# Variants of a Nanobody Against a PTS EIIA Type-2 Domain

The target is a PTS EIIA type-2 domain-containing protein from Lactobacillales.

Target sequence: MKTNFIIQTHLTKCTSKISVLESLAGVLAEQVHQPYEEVFESLMARESVSDTALENGLALPHLISKNCQVAQVCIATLEEEVVDWICLDASKVELLLCLIIPRNYSEQTEGISQMIAVIQAVADSHFVESIRGLTAESVKEKLVERLENG

Starting binder, a nanobody (VHH): QVQLQESGGGLVQAGGSLRLSCAASERLSSIYAMGWFRQGPGKEREFAAAIFIRLGLPYYADSVKGRFTISRDNDKNTVYLQMNSLKPDDTAVYYCAALLPGSKNKPGFAGSYDYWGQGTQVTVSS

Here is the predicted structure of the unmutated complex.
């Protein structure tokens, strides 16, 4: 079973929404082989439309990448509390699942089925609640378990 | 060339609900994202909601989060906007739009969209 579509990172020295997205952009720029500024602009363009914070401390930033050939999800945990990024249920953001979306995809694009399953999983409040407070590895294990059972 | 036809608009009292439909002349699988934009009296056109068609991934403007739901039915080549808890400020002409693959990829921005419907009027009375 393929899990190469899930990457993990732990963000430090980030205490604001903007600093989290700056740090995330650095990680993602290396992952997708794009200049930092392009990746940061993509993340910020998505957030400027509407906040990606959902519930139970979960946010879903989006990167639309011209270079990536595989739909991917980045699990990003935060070392510091982020006080200015608030979910719909008033919880503070503590976990990111960043969707790395190919700019153009086809029937042959890898990771699309897995990304659809992740999107469906995070629409389930019980699932989102179940991953709260977990390590990135434990979140990955729960995502993989859901994909295998789906 | 994609042609889009909106329907489902009308007059509704505040607190009420409406469901908008947007039928596409092409299969939805050939479209990257579809969106709803709205233009109220004396206002600029603004984003309301969009959906990445293949992923089923919705976007919502903050002003409509929790009240509006976008969905699609690939078999009917149709995208829906379920609008609940309507407020007088939701009064607008609602436009459906389609964004093709490989184009500009910012579904929350009107300038990214390649094709537009003619609009359907939604009026919310107090």
């Amino acid at each position: 079973m393929k899990t190469n579509f899930i990457i993990q990172t732990h963000l430090t020295k980030c205490t604001s929404k903007i600093s989290v997205l700056e740090s995330l952009a650095g990680v993602l720029a290396e992952q997708v082989h794009q200049p930092y500024e392009e990746v940061f602009e993509s993340l910020m363009a998505r957030e400027s439309v509407s906040d990606t914070a959902l519930e139970n401390g979960l946010a879903l930033p989006h990167l639309i990448s011209k270079n990536c050939q595989v739909a991917q999800v980045c699990i990003a945990t935060l070392e510091e509390e982020v006080v200015d990024w608030i979910c719909l249920d008033a919880s503070k953001v503590e976990l990111l699942l960043c969707l790395i979306i190919p700019r153009n995809y086809s029937e042959q694009t890898e990771g699309i089925s897995q990304m659809i399953a992740v999107i469906q999983a995070v629409a389930d409040s019980h699932f989102v609640e179940s991953i709260r407070g977990l390590t990135a590895e434990s979140v990955k294990e729960k995502l993989v378990e859901r994909l295998e059972n789906g | 060339q994609v042609q889009l036809q909106e329907s489902g608009g009308g007059l509704v009292q505040a607190g009420g609900s409406l469901r908008l439909s947007c039928a596409a002349s092409e299969r939805l699988s050939s479209i990257y994202a579809m969106g709803w934009f709205r233009q109220g009296p004396g206002k600029e056109r603004e984003f309301a909601a969009a959906i990445f068609i293949r992923l089923g991934l919705p976007y919502y403007a903050d002003s409509v989060k929790g009240r509006f739901t976008i969905s699609r039915d690939n078999d009917k080549n149709t995208v829906y906007l379920q609008m609940n808890s309507l407020k007088p400020d939701d009064t607008a002409v609602y436009y459906c739009a389609a964004l093709l693959p490989g184009s500009k990829n910012k579904p929350g921005f009107a300038g990214s969209y390649d094709y537009w419907g003619q609009g359907t009027q939604v009026t919310v009375s107090s």

Structures and outcomes alike are computed, not measured: they are what a structure prediction model leads one to expect, and real binding may differ. Residues are numbered sequentially along each chain.

## 1. S103V + K106R

Q: Both substitutions fall in CDR3 of the starting design, which is the first working design. Binder Ser103 only grazes target Arg103. Binder Lys106 forms a salt bridge with target Glu41 and lies against target Ala45. Is the S103V + K106R variant a stronger binder than the working design?

A: No, much weaker, by prediction. The model no longer finds a dependable placement for the binder, so there are no new contacts to read. Arginine keeps the positive charge of lysine, so loss of charge cannot be the explanation. The bulkier Arg106 or the greasier Val103 may fit poorly, but the pair does not show which matters. The working design stays as it is.

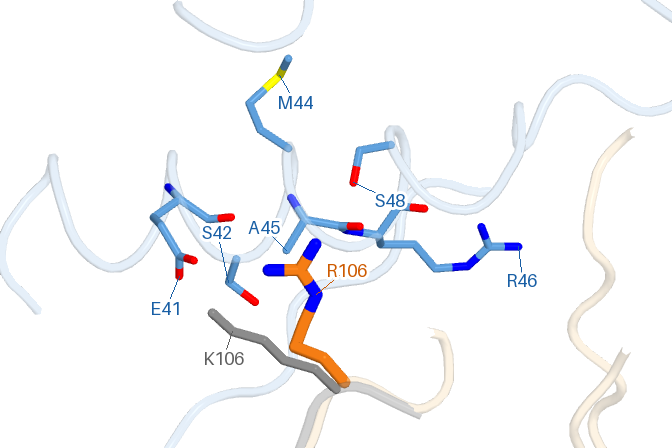
Close-up of K106R laid onto the earlier design's pose, with the old side chain in gray, the new one in orange and target residues, including Glu41 and Ala45, in blue. Each close-up shows one of several predicted models, with close polar atoms joined by dashes; only those that persist from model to model count as bonds in the text.

## 2. G56D + S112R

Q: Gly56 sits in CDR2 and Ser112 in CDR3, and neither has a steady contact with the target. Predict the consequence of G56D + S112R for target engagement.

A: Probably much weaker engagement. Again the model cannot place the binder reliably. Since neither original residue touches the target, the contacts do not explain the result. Both substitutions replace a small residue with a larger, charged one, which may disturb the loops themselves, but that is only a guess. The working design is unchanged.

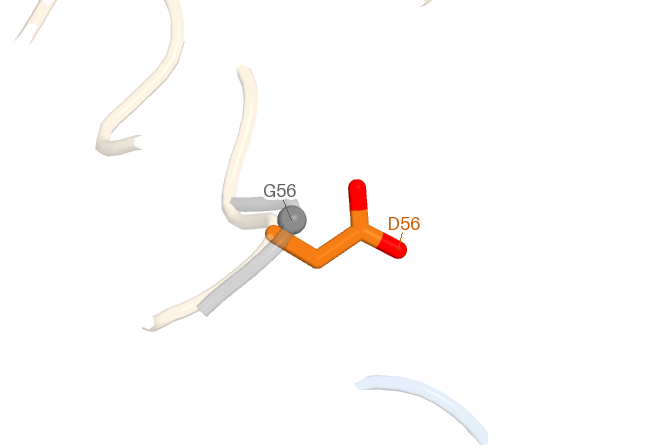
Close-up of G56D laid onto the earlier design's pose, with no target residue close enough to be drawn.

## 3. N105D

Q: Binder Asn105, in CDR3, lies against target Ile64 and Arg103. The substitution trades its neutral amide for a carboxylate of similar size. After N105D, how well does this binder bind?

A: Probably better than before. Asp105 keeps both neighbors and adds a salt bridge with target Arg103. Elsewhere, binder Tyr59 shifts its contact from target His62 to target Val49. As N105D is the only substitution, the gain belongs to it, and the likely reason is simple charge pairing: a negative side chain now faces a positive one. This variant becomes the working design.

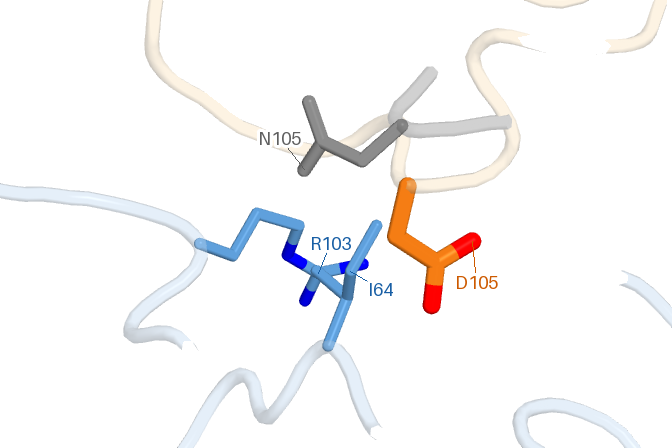
Close-up of N105D with target residues Ile64 and Arg103.

## 4. G102I

Q: Binder Gly102, in CDR3, has no side chain, but its backbone hydrogen-bonds to target Arg103 and Asn104. Is the G102I variant a stronger binder than the working design?

A: No, much weaker, by prediction. No trustworthy placement survives. The likely reason is size: a branched side chain is added where the backbone itself lies close to the target, and the backbone hydrogen bonds may not tolerate it. The working design keeps Gly102.

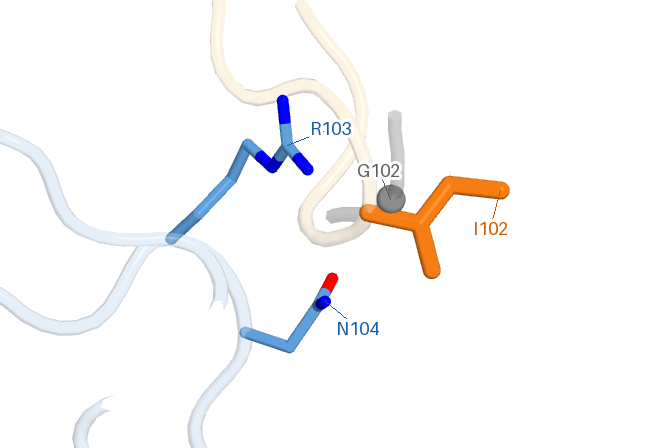
Close-up of G102I laid onto the earlier design's pose, with target residues Arg103 and Asn104.

## 5. R54F + G102Y

Q: Binder Arg54, in CDR2, rests against target Tyr105 and Ile112, and its side chain hydrogen-bonds to the backbone of target Ser106. Binder Gly102 makes the backbone hydrogen bonds to target Arg103 and Asn104 described above. Predict the consequence of R54F + G102Y for target engagement.

A: Probably much weaker engagement, with the binder's placement lost. Phenylalanine cannot replace arginine's hydrogen bond, and tyrosine puts bulk at position 102, where isoleucine is also predicted to be costly. That makes G102Y a strong suspect, though the pair leaves the share of R54F open. The working design is unchanged.

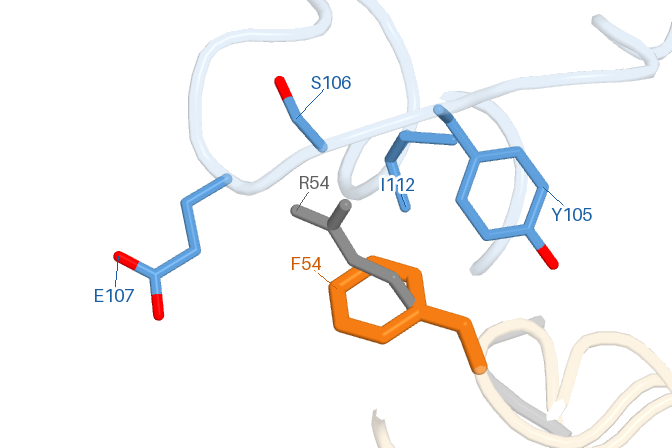
Close-up of R54F laid onto the earlier design's pose, with target residues Tyr105, Ser106, Glu107 and Ile112.

## 6. Y32F

Q: Binder Tyr32, in CDR1, lies against target Pro102, Arg103 and Tyr105, and its side chain hydrogen-bonds to the backbone of target Pro102. The substitution removes only the hydroxyl group. After Y32F, how well does this binder bind?

A: Probably much less well than before. The model loses its hold on the binder's position. Phenylalanine keeps the aromatic ring but cannot make the hydrogen bond to Pro102, which is the likely reason. Still, the predicted drop looks large for one such bond. The working design keeps Tyr32.

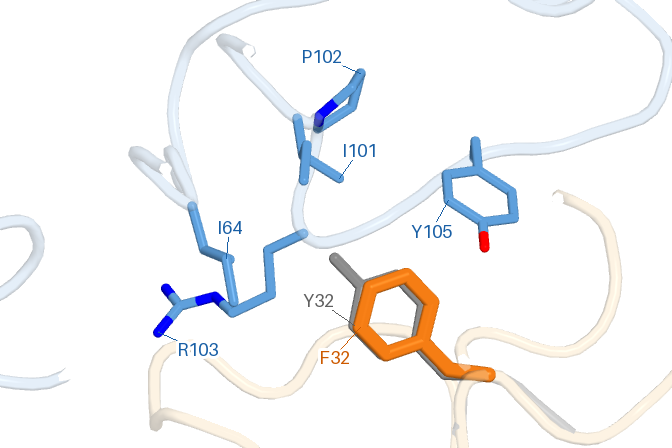
Close-up of Y32F laid onto the earlier design's pose, with target residues Ile64, Ile101, Pro102, Arg103 and Tyr105.

## 7. L57M

Q: Binder Leu57, in CDR2, sits against target His62, Leu99 and Ile119, a largely greasy spot. Methionine is also hydrophobic, but longer and more flexible. Is the L57M variant a stronger binder than the working design?

A: No, weaker, by prediction, though the binder is still placed on the target. Met57 touches the same three residues as Leu57, so the contact list does not explain the loss. A less snug fit by the more flexible chain is possible. The working design keeps Leu57.

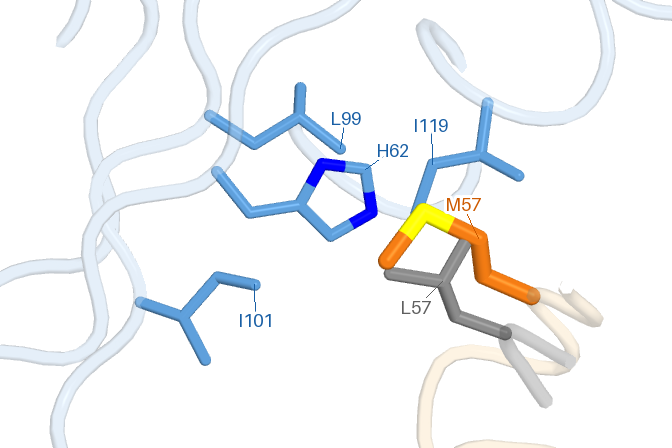
Close-up of L57M with target residues His62, Leu99, Ile101 and Ile119.

## 8. P101R

Q: Binder Pro101, in CDR3, lightly brushes target Arg103 and Asn104. The substitution brings in a long, positively charged side chain. Predict the consequence of P101R for target engagement.

A: Probably much weaker engagement, with no reliable placement. A likely reason is repulsion, since the new arginine arrives beside target Arg103, which carries the same charge. Losing the rigid proline could also matter. The working design keeps Pro101.

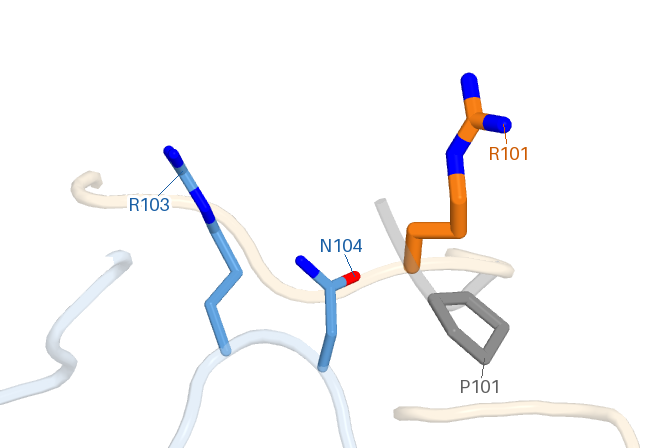
Close-up of P101R laid onto the earlier design's pose, with target residues Arg103 and Asn104.

## 9. A33V + D105N

Q: Binder Ala33, in CDR1, has no steady contact with the target. Binder Asp105 lies against target Ile64 and forms the salt bridge with target Arg103; D105N restores the asparagine of the starting design. After A33V + D105N, how well does this binder bind?

A: Probably much less well than before, with the placement lost. D105N gives up the salt bridge, yet the starting design carries Asn105 and is still placed on the target. The comparison therefore points to A33V as the source of the collapse, perhaps because valine is too bulky for its surroundings. The working design is unchanged.

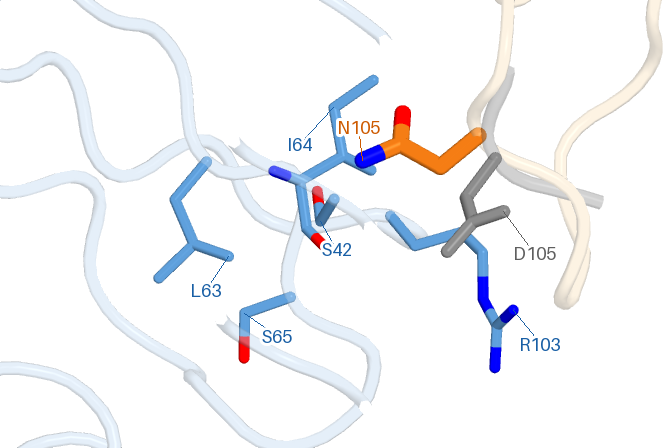
Close-up of D105N laid onto the earlier design's pose, with target residues Ser42, Leu63, Ile64, Ser65 and Arg103.

## 10. R54L + K106D

Q: Binder Arg54 touches target Tyr105 and Ile112 and hydrogen-bonds to the backbone of target Ser106. Binder Lys106 pairs with target Glu41 and lies against target Ala45. Is the R54L + K106D variant a stronger binder than the working design?

A: Yes, stronger, by prediction. Leu54 now rests against target Tyr105, Ser106, Glu107 and Ile116, while Asp106 only skims target Ala45 and Val49. Nearby, binder Leu55 gains target Ile119, and binder Tyr59 gains a hydrogen bond to target Arg46. There are losses too: binder Tyr32 gives up its hydrogen bond to Pro102, and binder Phe52 its contact with target Ile101. A hydrophobic residue at 54 plausibly suits the greasy helix face around Ile116, but the two substitutions are not separated. This variant becomes the working design.

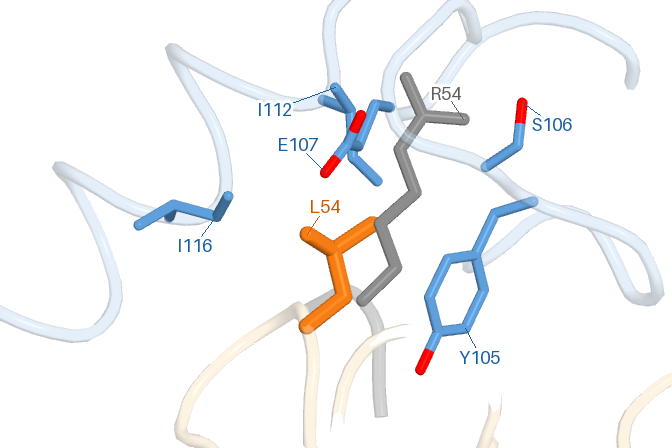
Close-up of R54L with target residues Tyr105, Ser106, Glu107, Ile112 and Ile116.

## 11. L55G + Y59L

Q: Binder Leu55, in CDR2, is surrounded by target Ile101, Tyr105, Ile112, Met115 and Ile119. Binder Tyr59, also in CDR2, lies against target Arg46, Val49 and His62 and hydrogen-bonds to Arg46. Predict the consequence of L55G + Y59L for target engagement.

A: Probably much weaker engagement, with no dependable placement. Glycine has no side chain to fill the hydrophobic site that Leu55 occupies, which is a likely cause. Y59L also removes a hydrogen bond, so its contribution cannot be ruled out. The working design is unchanged.

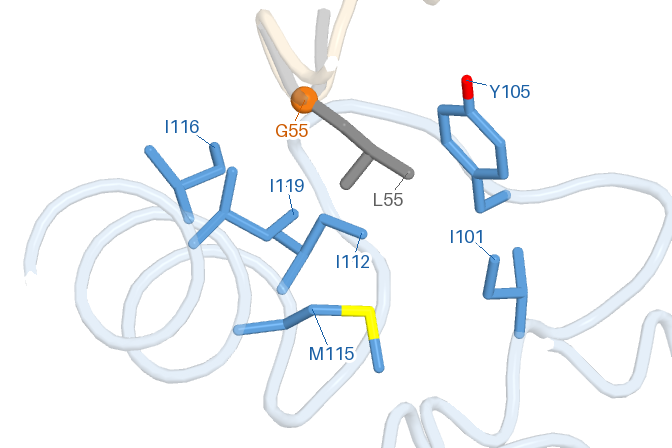
Close-up of L55G laid onto the earlier design's pose, with target residues Ile101, Tyr105, Ile112, Met115, Ile116 and Ile119.

## 12. L54Y + S103D

Q: Binder Leu54 lies against target Tyr105, Ser106, Glu107 and Ile116. Binder Ser103 has no steady contact in this working design. After L54Y + S103D, how well does this binder bind?

A: Probably about as well as before. Tyr54 touches target Tyr105, Glu107, Ile112 and Ile116, and the backbone of binder Asp103 hydrogen-bonds to target Arg103. Binder Tyr59 loses its contact with target Val49. Tyrosine is large and partly greasy, so it can plausibly stand in for leucine here, with gains and losses roughly balancing. The working design keeps Leu54 and Ser103.

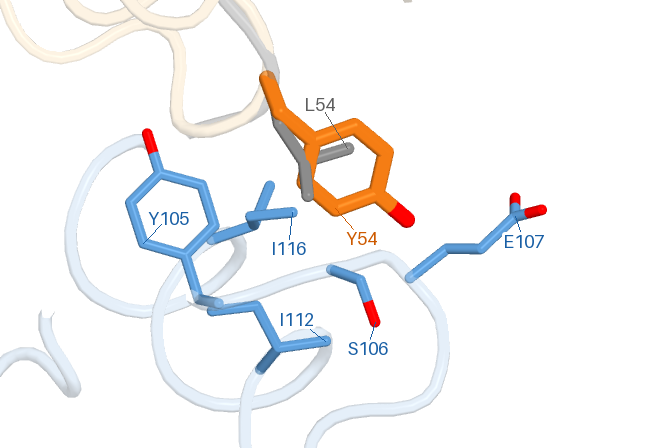
Close-up of L54Y with target residues Tyr105, Ser106, Glu107, Ile112 and Ile116.

## 13. G108E + F109L

Q: These are neighbors in CDR3. Binder Gly108 just reaches target Val49, and binder Phe109 lies firmly against it. Is the G108E + F109L variant a stronger binder than the working design?

A: No, equivalent, by prediction. Glu108 takes over the contact with target Val49, while Leu109 has no steady contact. Binder Tyr59 gains a hydrogen bond to target His62 but leaves Val49. One contact appears to replace another, which may be why little changes. The working design is retained.

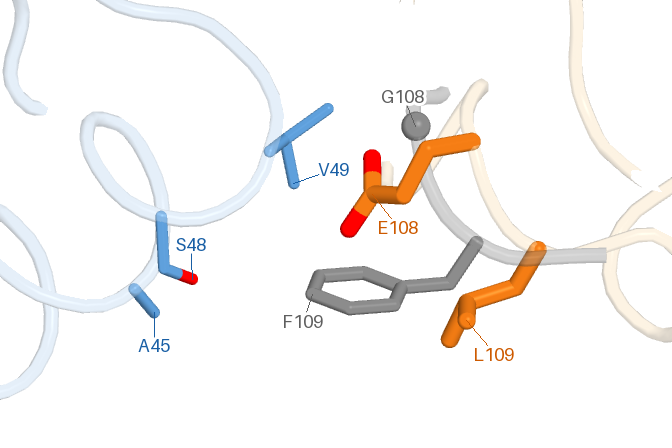
Close-up of F109L and G108E with target residues Ala45, Ser48 and Val49.

## 14. Y59T + D105Y

Q: Binder Tyr59 touches target Arg46, Val49 and His62 and hydrogen-bonds to Arg46. Binder Asp105 has no steady contact in this working design. Predict the consequence of Y59T + D105Y for target engagement.

A: Probably no change in engagement. The smaller Thr59 keeps only target Arg46, while Tyr105 of the binder gains target Ile64. Binder Phe109 loses target Val49. The new aromatic contact may offset what is lost at 59, but the pair cannot show this. The working design is retained.

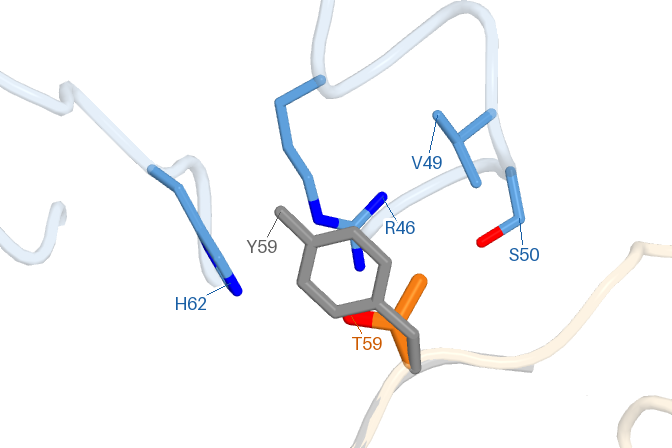
Close-up of Y59T with target residues Arg46, Val49, Ser50 and His62.

## 15. L55H + D105Y

Q: Binder Leu55 still sits among target Ile101, Tyr105, Ile112, Met115 and Ile119, and binder Asp105 still lacks a steady contact. After L55H + D105Y, how well does this binder bind?

A: Probably much less well than before, with the placement lost. D105Y is tolerated alongside Y59T, so suspicion falls on L55H. Histidine is more polar than leucine and likely suits this hydrophobic site poorly. The working design keeps Leu55.

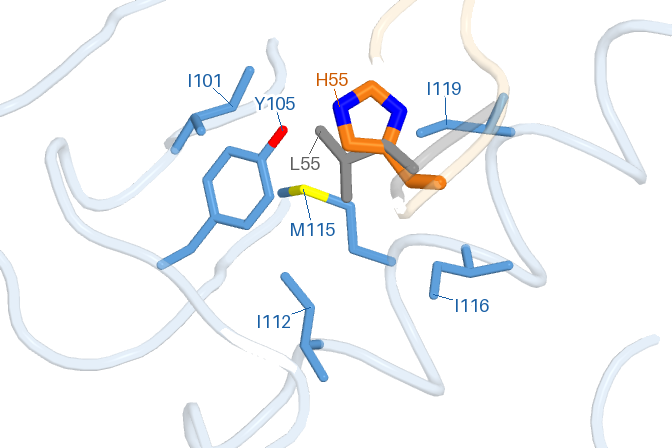
Close-up of L55H laid onto the earlier design's pose, with target residues Ile101, Tyr105, Ile112, Met115, Ile116 and Ile119.

## 16. Y32K + F109Y

Q: Binder Tyr32 lies against target Tyr105, without its former hydrogen bond to Pro102. Binder Phe109 lies against target Val49. Is the Y32K + F109Y variant a stronger binder than the working design?

A: Yes, stronger, by prediction. Yet the new contacts are thin: Lys32 only grazes target Arg103 and Tyr105, Tyr109 only grazes target Ser48, and binder Tyr59 loses its hydrogen bond to Arg46. The contacts do not explain the gain, and the pair does not show which substitution brings it. This variant becomes the working design.

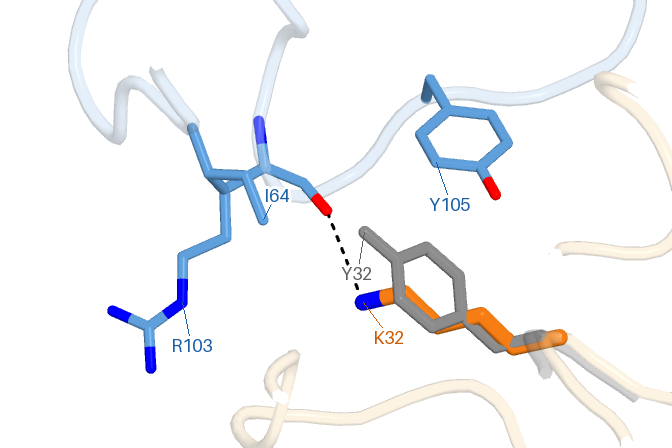
Close-up of Y32K with target residues Ile64, Arg103 and Tyr105.

## The resulting design

The best design overall carries Y32K + R54L + N105D + K106D + F109Y, and is predicted to bind much more strongly than the starting design.

Final sequence: QVQLQESGGGLVQAGGSLRLSCAASERLSSIKAMGWFRQGPGKEREFAAAIFILLGLPYYADSVKGRFTISRDNDKNTVYLQMNSLKPDDTAVYYCAALLPGSKDDPGYAGSYDYWGQGTQVTVSS

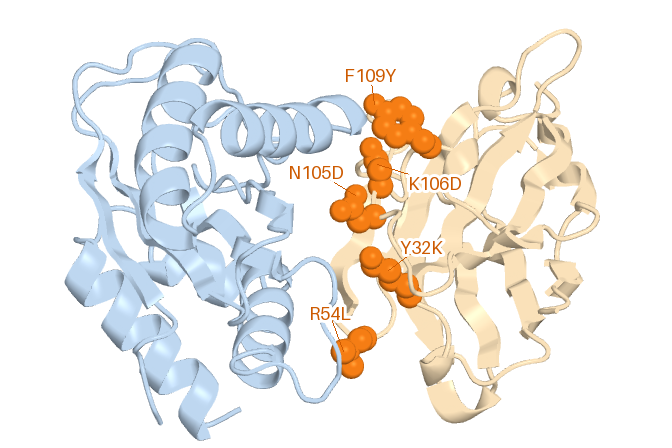
The whole final complex, with the target in pale blue, the binder in pale orange and the side chains that differ from the start as orange spheres.

## What this target wants from a binder

The predictions favor a hydrophobic CDR2 set against the target's greasy surface. Leu55 is at its center, among target Ile101, Tyr105, Ile112, Met115 and Ile119; both variants that replace it collapse, though each carries a second substitution. Leu57 is best left alone, since even methionine is predicted to be weaker. At 54, leucine appears in a stronger variant and tyrosine in an equivalent one, so a sizable, at least partly greasy side chain seems suitable. Phenylalanine there is untested apart from G102Y.

Near target Arg103, the predictions favor a negative charge at binder position 105. N105D helps on its own, and the final model shows Asp105 bridging to Arg103 and touching Ile64. Tyrosine at 105 is tolerated once, together with Y59T. A positive charge at 101 is best avoided, and Gly102 should stay small.

Other positions are less settled. Tyr32 does not accept phenylalanine in an early design, yet lysine appears there in a later, stronger pair, so its role depends on context. Position 106 does not need its original salt bridge with target Glu41, since K106D belongs to a stronger pair. Positions 59 and 109 tolerate some change in combination. Ala33 is best kept small, and G56D + S112R is best avoided as a pair.

The framework also contributes: in the final model, Phe47 meets target Val49, while Tyr60, Asp62 and Lys65 hydrogen-bond to target Ser50 and Asp51. None of these four is varied here, so keeping them is the cautious choice, not a tested rule.